# Fitting a minibinder to a RelE/ParE family toxin

The target, a type II toxin-antitoxin system RelE/ParE family toxin: MKFDIHLSSSAQKFLKRTSKDCYQRIVKRLEELSEDPFPASARRVIGRKEKVFRVRVGNYRILYVVYLDRNTVLISNIDKRPRVYRK

The starting binder, a 92-residue miniprotein: GEKVTVKLNLGDRTVELELPLPFRDAFEQVQRQTAGLPPRERILVSMAFIMAEESVERGKPVDDFPPDMSPEQKEKVRQMMAAFAELLRRAQ

Co-folded model of the target and the binder:
């Protein structure tokens, strides 16, 4: 089973401006999410309107919504991880 | 170490997992022991574990599922979440 990855416009903007190394690591993680949207490092994020999960790439996090019946992962945002998460 | 048996009801089948105590790497063990399931069921088991982790951390149920899940899928995931949450609370 494989999921289609769709990028929000904010995620697309992030990928356009980020370094080549960060871009390659994020794309690899997106490929991993397309194979399995629930890896060991995934967390359910509560308190947002959208039903988002998150995974980490270095100092960044990827926020995404999973549409199981459509085999689709929408990448809603890519941003810098909160300071507390580093602990 | 000690092991705990967790029984997952997937509707048309039941799967038993043996998870170690302490529960370090429990998610990896769940994925290893469910690798033989059909891909759809394996994904639901992983999701149930992740949601159960959040439920235990918050101290209350997480019942806010991904969009477009059927009631049958939600109930299956709830049952798995309950089994995983009980296990995870033992690790506290």
């Amino acid at each position: 089973m494989k999921f289609d990855i769709h990028l929000s416009s904010s995620a697309q903007k992030f990928l356009k401006r980020t370094s080549k190394d960060c871009y390659q690591r994020i794309v690899k993680r997106l490929e991993e999410l397309s194979e399995d949207p629930f890896p060991a490092s995934a967390r359910r994020v509560i308190g947002r309107k959208e039903k988002v999960f998150r995974v980490r790439v270095g100092n960044y996090r990827i926020l995404y919504v999973v549409y199981l019946d459509r085999n689709t992962v929408l990448i809603s945002n890519i941003d810098k991880r909160p300071r507390v998460y580093r602990k | 170490g000690e092991k705990v048996t967790v029984k997952l009801n997937l509707g048309d089948r039941t799967v038993e997992l043996e998870l170690p105590l302490p529960f370090r790497d429990a998610f990896e063990q769940v994925q290893r022991q469910t690798a033989g399931l059909p891909p759809r069921e394996r994904i639901l088991v992983s999701m149930a574990f992740i949601m159960a982790e959040e439920s235990v951390e918050r101290g209350k149920p997480v019942d806010d599922f991904p969009p477009d899940m059927s009631p049958e899928q939600k109930e299956k995931v709830r049952q798995m979440m309950a089994a995983f949450a009980e296990l995870l609370r033992r690790a506290q």

The site includes a target loop running from Asp36 to Ile46, a nonpolar patch around Phe38 and Phe53, and a neighboring stretch from Val65 to Asn71. The binder meets it mainly with helix 2 and the following loop, with helix 1 alongside.

Every structure here, and every gain or loss in binding, is a computed estimate rather than a measurement. Each variant changes the binder and is compared with the incumbent, the best design so far.

## Helix 2 and the following loop

Does predicted binding rise after p.Arg42Tyr and p.Asp64Asn?

Prediction: No, it falls sharply. Binder Arg42 has no steady contact, but Asp64 forms salt bridges with target Arg44 and Lys51. Neutral asparagine cannot keep that charge pairing, which may matter. The variant has no reliable pose, however, so the cause stays uncertain.

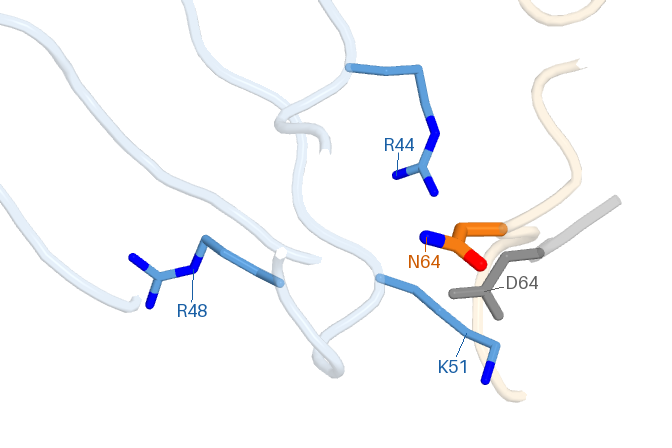
The p.Asp64Asn change near target Arg44, Arg48 and Lys51, with the old side chain gray, the new one orange and target residues blue. The close-ups each come from a single predicted structure, whose polar contacts are dashed; the text counts only contacts that most of the models share.

Would p.Arg40Ser, p.Glu54Arg and p.Arg58Phe be expected to hurt binding?

Prediction: Yes, badly, and no convincing complex emerges. In the incumbent, Arg40 hydrogen-bonds to target Asn71 and the Leu68 backbone, a reach serine probably lacks. Binder Glu54 and Arg58 both lie against target Ile46. Glu54 also touches target Arg44, so an arginine here could be repelled.

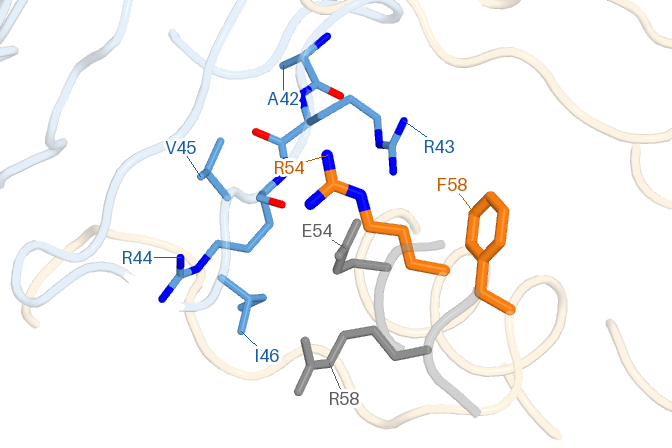
The p.Glu54Arg and p.Arg58Phe changes, laid onto the incumbent's pose beside target Ala42 through Ile46.

Which should bind more tightly, the incumbent or a variant with p.Leu44Phe, p.Ser46Thr, p.Glu54Arg and p.Met69Gln?

Prediction: The incumbent, by far. Binder Leu44 and Ser46 only graze the target, while Met69 rests on target Leu68, a nonpolar contact less suited to glutamine. Again a variant with arginine at position 54 finds no dependable pose, making it a suspect, though never an isolated one.

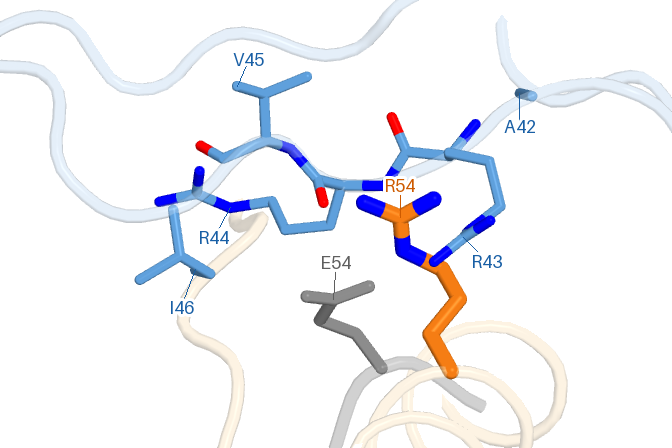
The p.Glu54Arg change, overlaid on the incumbent's pose near target Ala42 through Ile46.

Is the modelled effect of p.Arg40Leu, p.Ile50Phe and p.Arg58Trp enhancing, neutral or detrimental?

Prediction: Detrimental. The binder settles into a different pose. Leu40 loses arginine's hydrogen bonds, and Trp58 leaves target Ile46. Phe50 keeps target Phe38 and Phe53 but exchanges Ala42 and Arg43 for Lys51 and Leu68. Larger rings apparently do not guarantee a better fit.

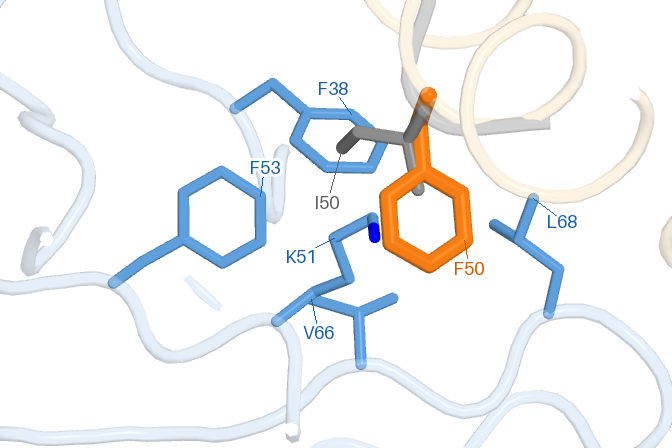
The p.Ile50Phe change among target Phe38, Lys51, Phe53, Val66 and Leu68, with the old binder laid onto the new pose.

## Around target Phe38 and Ala40

Do p.Phe27Lys, p.Gln31Tyr, p.Ile43Asp and p.Asp68Gly improve or worsen predicted binding?

Prediction: They improve it, and all are carried forward. Binder Gln31 only brushes the target, whereas Tyr31 lies along target Phe38, Pro39 and Ala40 and hydrogen-bonds to the Phe38 and Pro39 backbone. Lys27 adds backbone bonds at target Ala40 and Ala42, which phenylalanine's ring cannot make. Exposed loop backbone seems to reward such polar tips.

Binder Gly68 removes a negative charge beside target Asp69, at the cost of a salt bridge to Arg70. Binder Asp43 gives up some packing and sits near the like-charged target Asp36, so it may simply be tolerated.

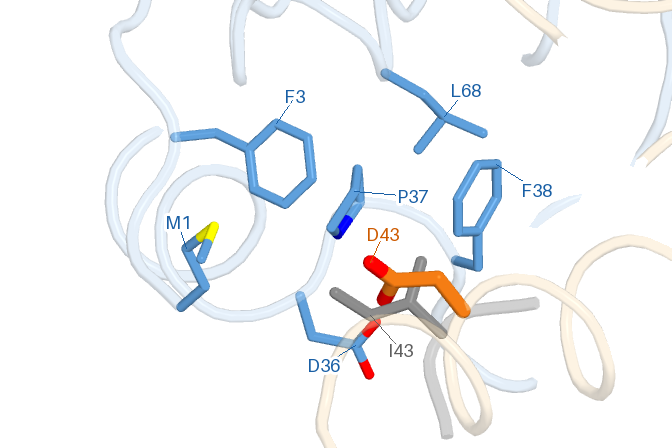
The p.Ile43Asp change near target Met1, Phe3, Asp36, Pro37, Phe38 and Leu68.

Does computed binding rise after p.Lys27Met and p.Met51Ala?

Prediction: No, it drops steeply, leaving no trustworthy pose. Methionine lacks the amino group with which binder Lys27 bonds to the target backbone. Alanine is probably too short to replace Met51 against target Arg44. Either loss could contribute.

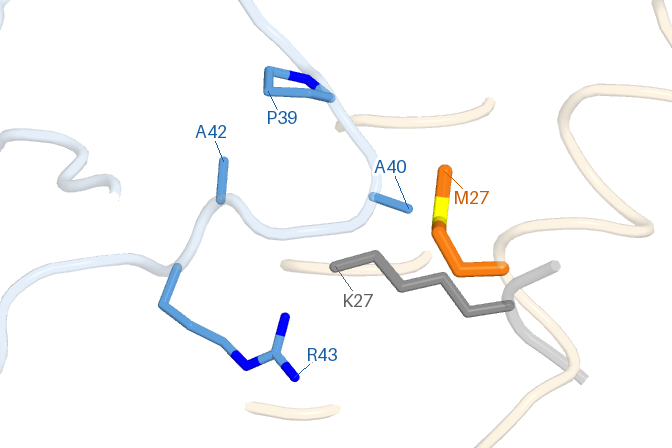
The p.Lys27Met change, placed on the incumbent's pose near target Pro39, Ala40, Ala42 and Arg43.

Would p.Glu57Arg and p.Arg58Gln be expected to weaken binding?

Prediction: No, they should help, and this variant becomes the incumbent. Position 57 moves from target Ile46 to Arg43, packing there despite the like charges, while Gln58 keeps the Ile46 contact. Binder Glu54 gains a salt bridge to target Arg43, and Met47 packs against target Phe53. The benefit may come from this wider adjustment.

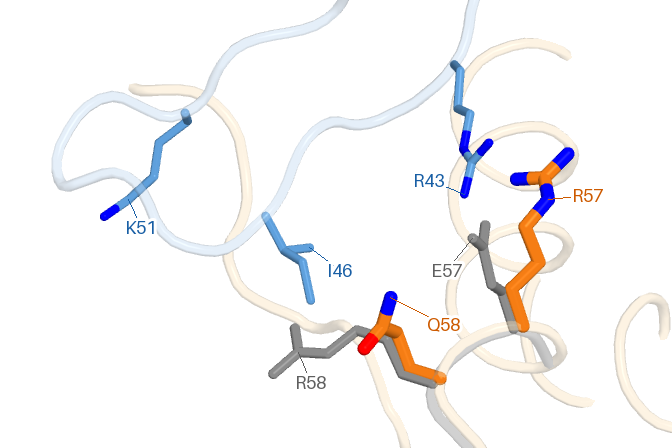
The p.Glu57Arg and p.Arg58Gln changes beside target Arg43, Ile46 and Lys51.

Which is predicted to hold the target more tightly, the incumbent or a variant with p.Lys27Phe and p.Tyr31Ala?

Prediction: The incumbent, by a wide margin. Binder Phe27 packs against target Pro39 and Ala40 but loses lysine's hydrogen bond, and Ala31 makes no lasting contact. Nonpolar packing at position 27 seems a poor substitute for what lysine and tyrosine supply together.

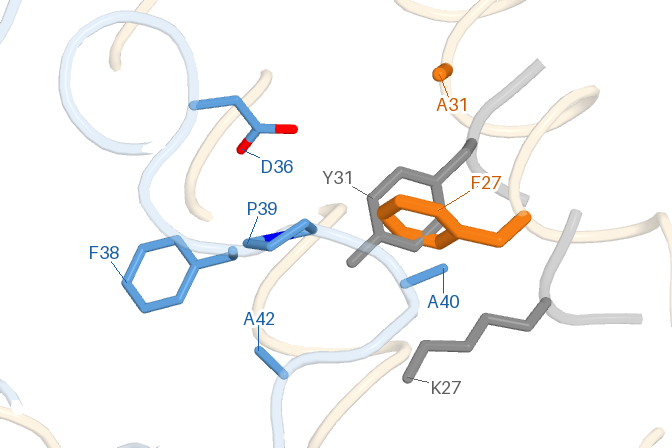
The p.Tyr31Ala and p.Lys27Phe changes near target Asp36, Phe38, Pro39, Ala40 and Ala42.

Should p.Tyr31Met, p.Met51Val and p.Arg57Glu enhance affinity, reduce it or leave it alone?

Prediction: They reduce it greatly. Binder Met31 still touches target Pro39 and Ala40 but loses Phe38 and the backbone hydrogen bonds. Glu57 lets go of target Arg43 despite the opposite charges. Val51 packs on target Phe53, which evidently is not enough, and binder Pro66 slips off that same ring.

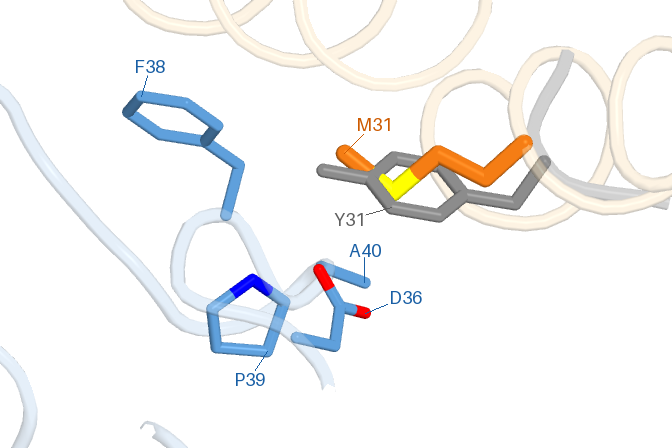
The p.Tyr31Met change beside target Asp36, Phe38, Pro39 and Ala40.

## Along helix 2 and its flanks

Is binding modelled as better or worse with p.Arg40Pro and p.Met51Ser?

Prediction: Much worse. Binder Pro40 touches target Met1 but gives up arginine's hydrogen bonds to Asn71 and the Leu68 backbone, a likely cost. Ser51 loses even the faint contact that methionine has with target Phe53.

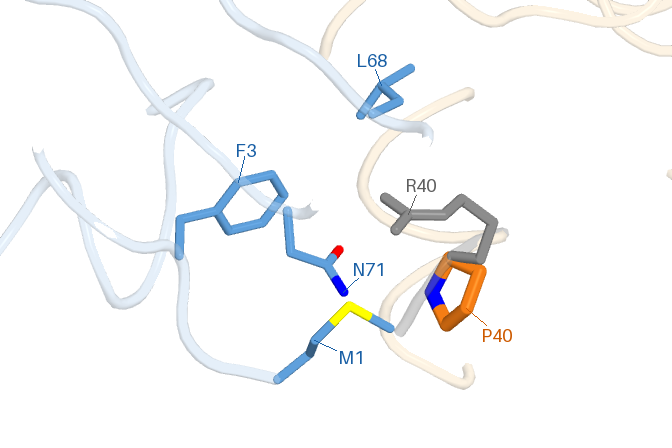
The p.Arg40Pro change near target Met1, Phe3, Leu68 and Asn71.

Does predicted binding increase after p.Pro39Met, p.Glu54Asp, p.Gln58Ile and p.Phe65Glu?

Prediction: No, it decreases sharply, with no credible pose to inspect. In the incumbent, Pro39 touches target Met1, Gln58 touches Ile46, and Phe65 skims Lys51. Binder Glu54 pairs with target Arg43, and the shorter aspartate may fall short, though any of these changes could be responsible.

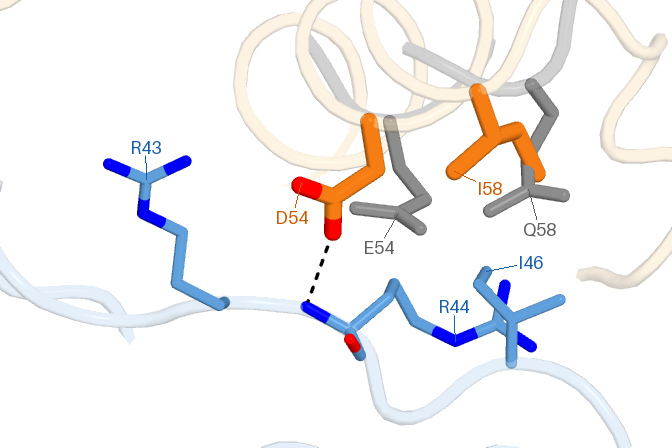
The p.Glu54Asp and p.Gln58Ile changes near target Arg43, Arg44 and Ile46.

Would p.Lys27Gln, p.Ser46Ala and p.Phe65Leu hurt the binder's expected grip?

Prediction: Yes, severely, and the binder cannot be placed reliably. Its Ser46 and Phe65 hardly meet the target, so suspicion falls on Lys27 and its bond to the target Ala40 backbone. Glutamine can donate hydrogen bonds but is shorter and uncharged. Effects on the binder's own fold are also possible.

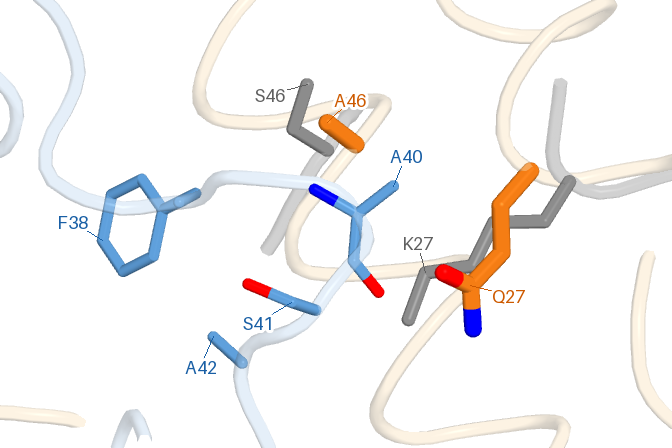
The p.Lys27Gln and p.Ser46Ala changes, superimposed on the incumbent's pose near target Phe38, Ala40, Ser41 and Ala42.

Compare the incumbent with a variant carrying p.Met51Tyr, p.Glu54Phe and p.Arg57Glu: which should bind more tightly?

Prediction: The incumbent. Binder Tyr51 gains a hydrogen bond to target Arg44, and Phe54 spreads over target Arg44, Val45 and Ile46. But position 54 loses its salt bridge, Glu57 disengages, and binder Met47 leaves target Phe53. Those losses seem to outweigh the gains, even with binder Glu53 now pairing with target Arg43.

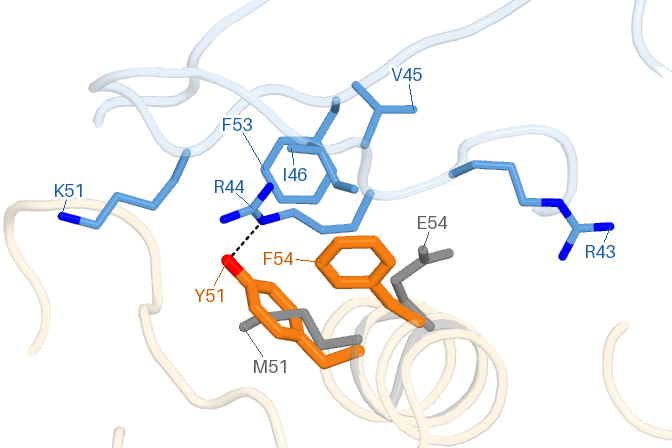
The p.Glu54Phe and p.Met51Tyr changes among target Arg43 through Ile46, Lys51 and Phe53.

How should we classify the computed effect of p.Pro20Asp, p.Glu41Asn and p.Ser46Arg on affinity?

Prediction: Enhancing, and all three enter the incumbent. Where serine grazes target Phe38, binder Arg46 reaches Asp36 and forms a salt bridge, perhaps also offsetting the nearby charge of binder Asp43. Binder Arg42 gains a hydrogen bond to the target Glu35 backbone. Positions 20 and 41 make no steady contact before or after, so Arg46 is the likeliest contributor, though it is not tested alone.

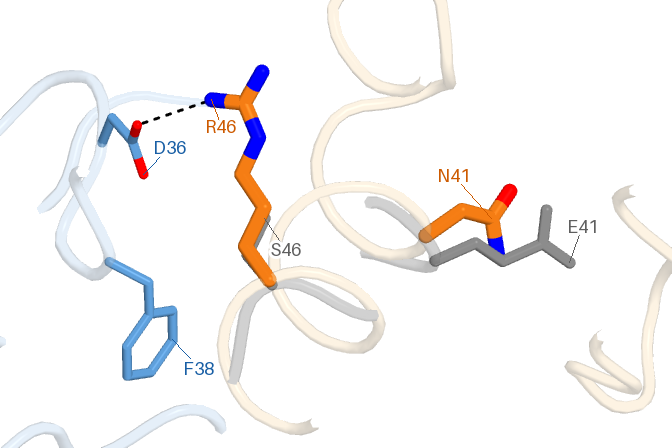
The p.Ser46Arg and p.Glu41Asn changes, shown with target Asp36 and Phe38.

## The binder's loop and target Arg44

Do p.Tyr31Phe, p.Val62Asn, p.Asp64Phe and p.Pro66Arg strengthen or weaken modelled binding?

Prediction: They weaken it greatly. Without the hydroxyl, binder Phe31 loses tyrosine's backbone hydrogen bonds. Asn62 loosens from target Ile46, Phe64 shifts the backbone bond from target Arg44 to Lys51, and Arg66 abandons target Phe53. Binder Arg40 loses its hydrogen bonds too, so the disruption spans the interface.

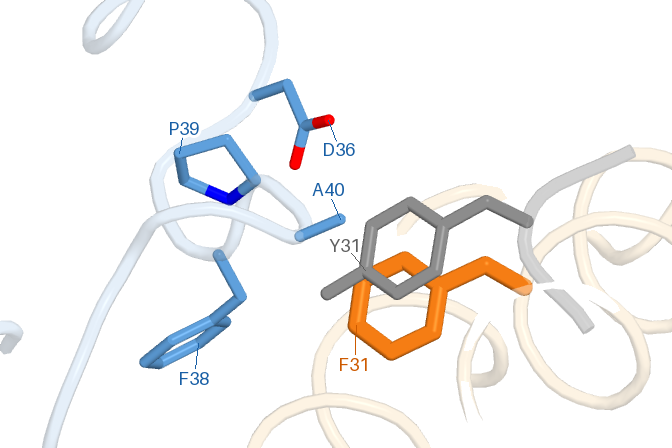
The p.Tyr31Phe change next to target Asp36, Phe38, Pro39 and Ala40.

Does expected binding rise with p.Glu53Lys and p.Asp64Asn?

Prediction: No, it falls. Binder Asn64 keeps aspartate's contacts with target Arg44 and Lys51, and position 53 stays marginal, while binder Lys27 loses its bond to target Ala40. Local contacts explain little here. Both changes make the binder more positive, which may suit this basic surface poorly.

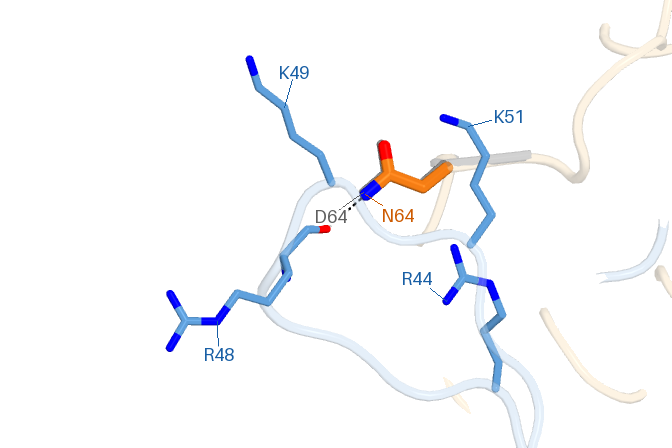
The p.Asp64Asn change near target Arg44, Arg48, Lys49 and Lys51.

Would p.Arg40Ala, p.Leu44Arg and p.Glu54Asp be predicted to hurt binding?

Prediction: Yes, substantially. Binder Ala40 loses hold of target Leu68 and Asn71, and the binder's new Arg44 finds no steady partner. Asp54 touches target Arg44 and Ile46 but forms no salt bridge with Arg43, suggesting that length matters as well as charge. A salt bridge from binder Asp64 to target Arg44 does not rescue the variant.

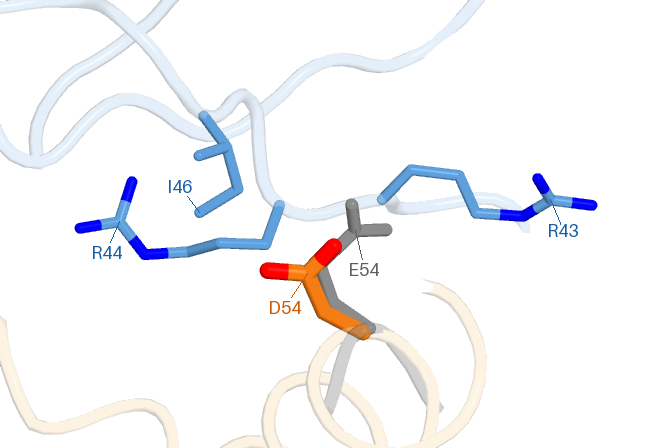
The p.Glu54Asp change beside target Arg43, Arg44 and Ile46.

## What this target wants

The best design is the incumbent formed by adding p.Pro20Asp, p.Glu41Asn and p.Ser46Arg to the earlier gains. It is predicted to bind far better than the start, with a confidently modelled interface.

Its sequence: GEKVTVKLNLGDRTVELELDLPFRDAKEQVYRQTAGLPPRNRDLVRMAFIMAEESVRQGKPVDDFPPGMSPEQKEKVRQMMAAFAELLRRAQ

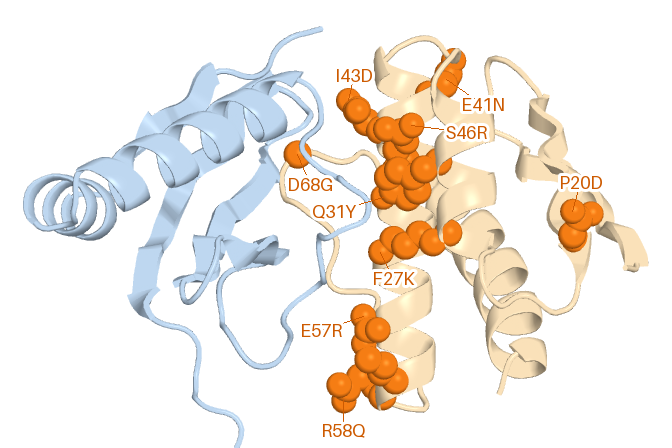
The whole final complex, with the target pale blue, the binder pale orange and side chains that differ from the start as orange spheres.

Since changes always come in groups, preferences at single positions are inferences. The predictions favor a nonpolar center, with binder Met47, Ile50, Met51 and Pro66 covering the target's Phe38 and Phe53 patch, and Val62, Pro67 and Met69 extending the packing.

Around it, they favor long side chains with polar tips. Binder Lys27 and Tyr31 bond to the backbone of the target's Phe38 to Ala40 stretch, and Arg40 reaches target Leu68 and Asn71. Binder Arg46 pairs with target Asp36, and Glu54 with target Arg43. Arg57 and Gln58 do well together beside target Arg43 and Ile46, and aspartate is preferred at binder position 64, near target Arg44 and Lys51.

The predictions discourage removing the hydrogen-bonding groups at binder positions 27, 31 and 40, shortening Glu54 or reversing its charge, and trading the loop's nonpolar contacts for polar side chains. They also caution against choosing by bulk or charge alone: added aromatic rings on helix 2 appear only in losing variants, while a like-charged neighbor can be tolerated where the side chain packs.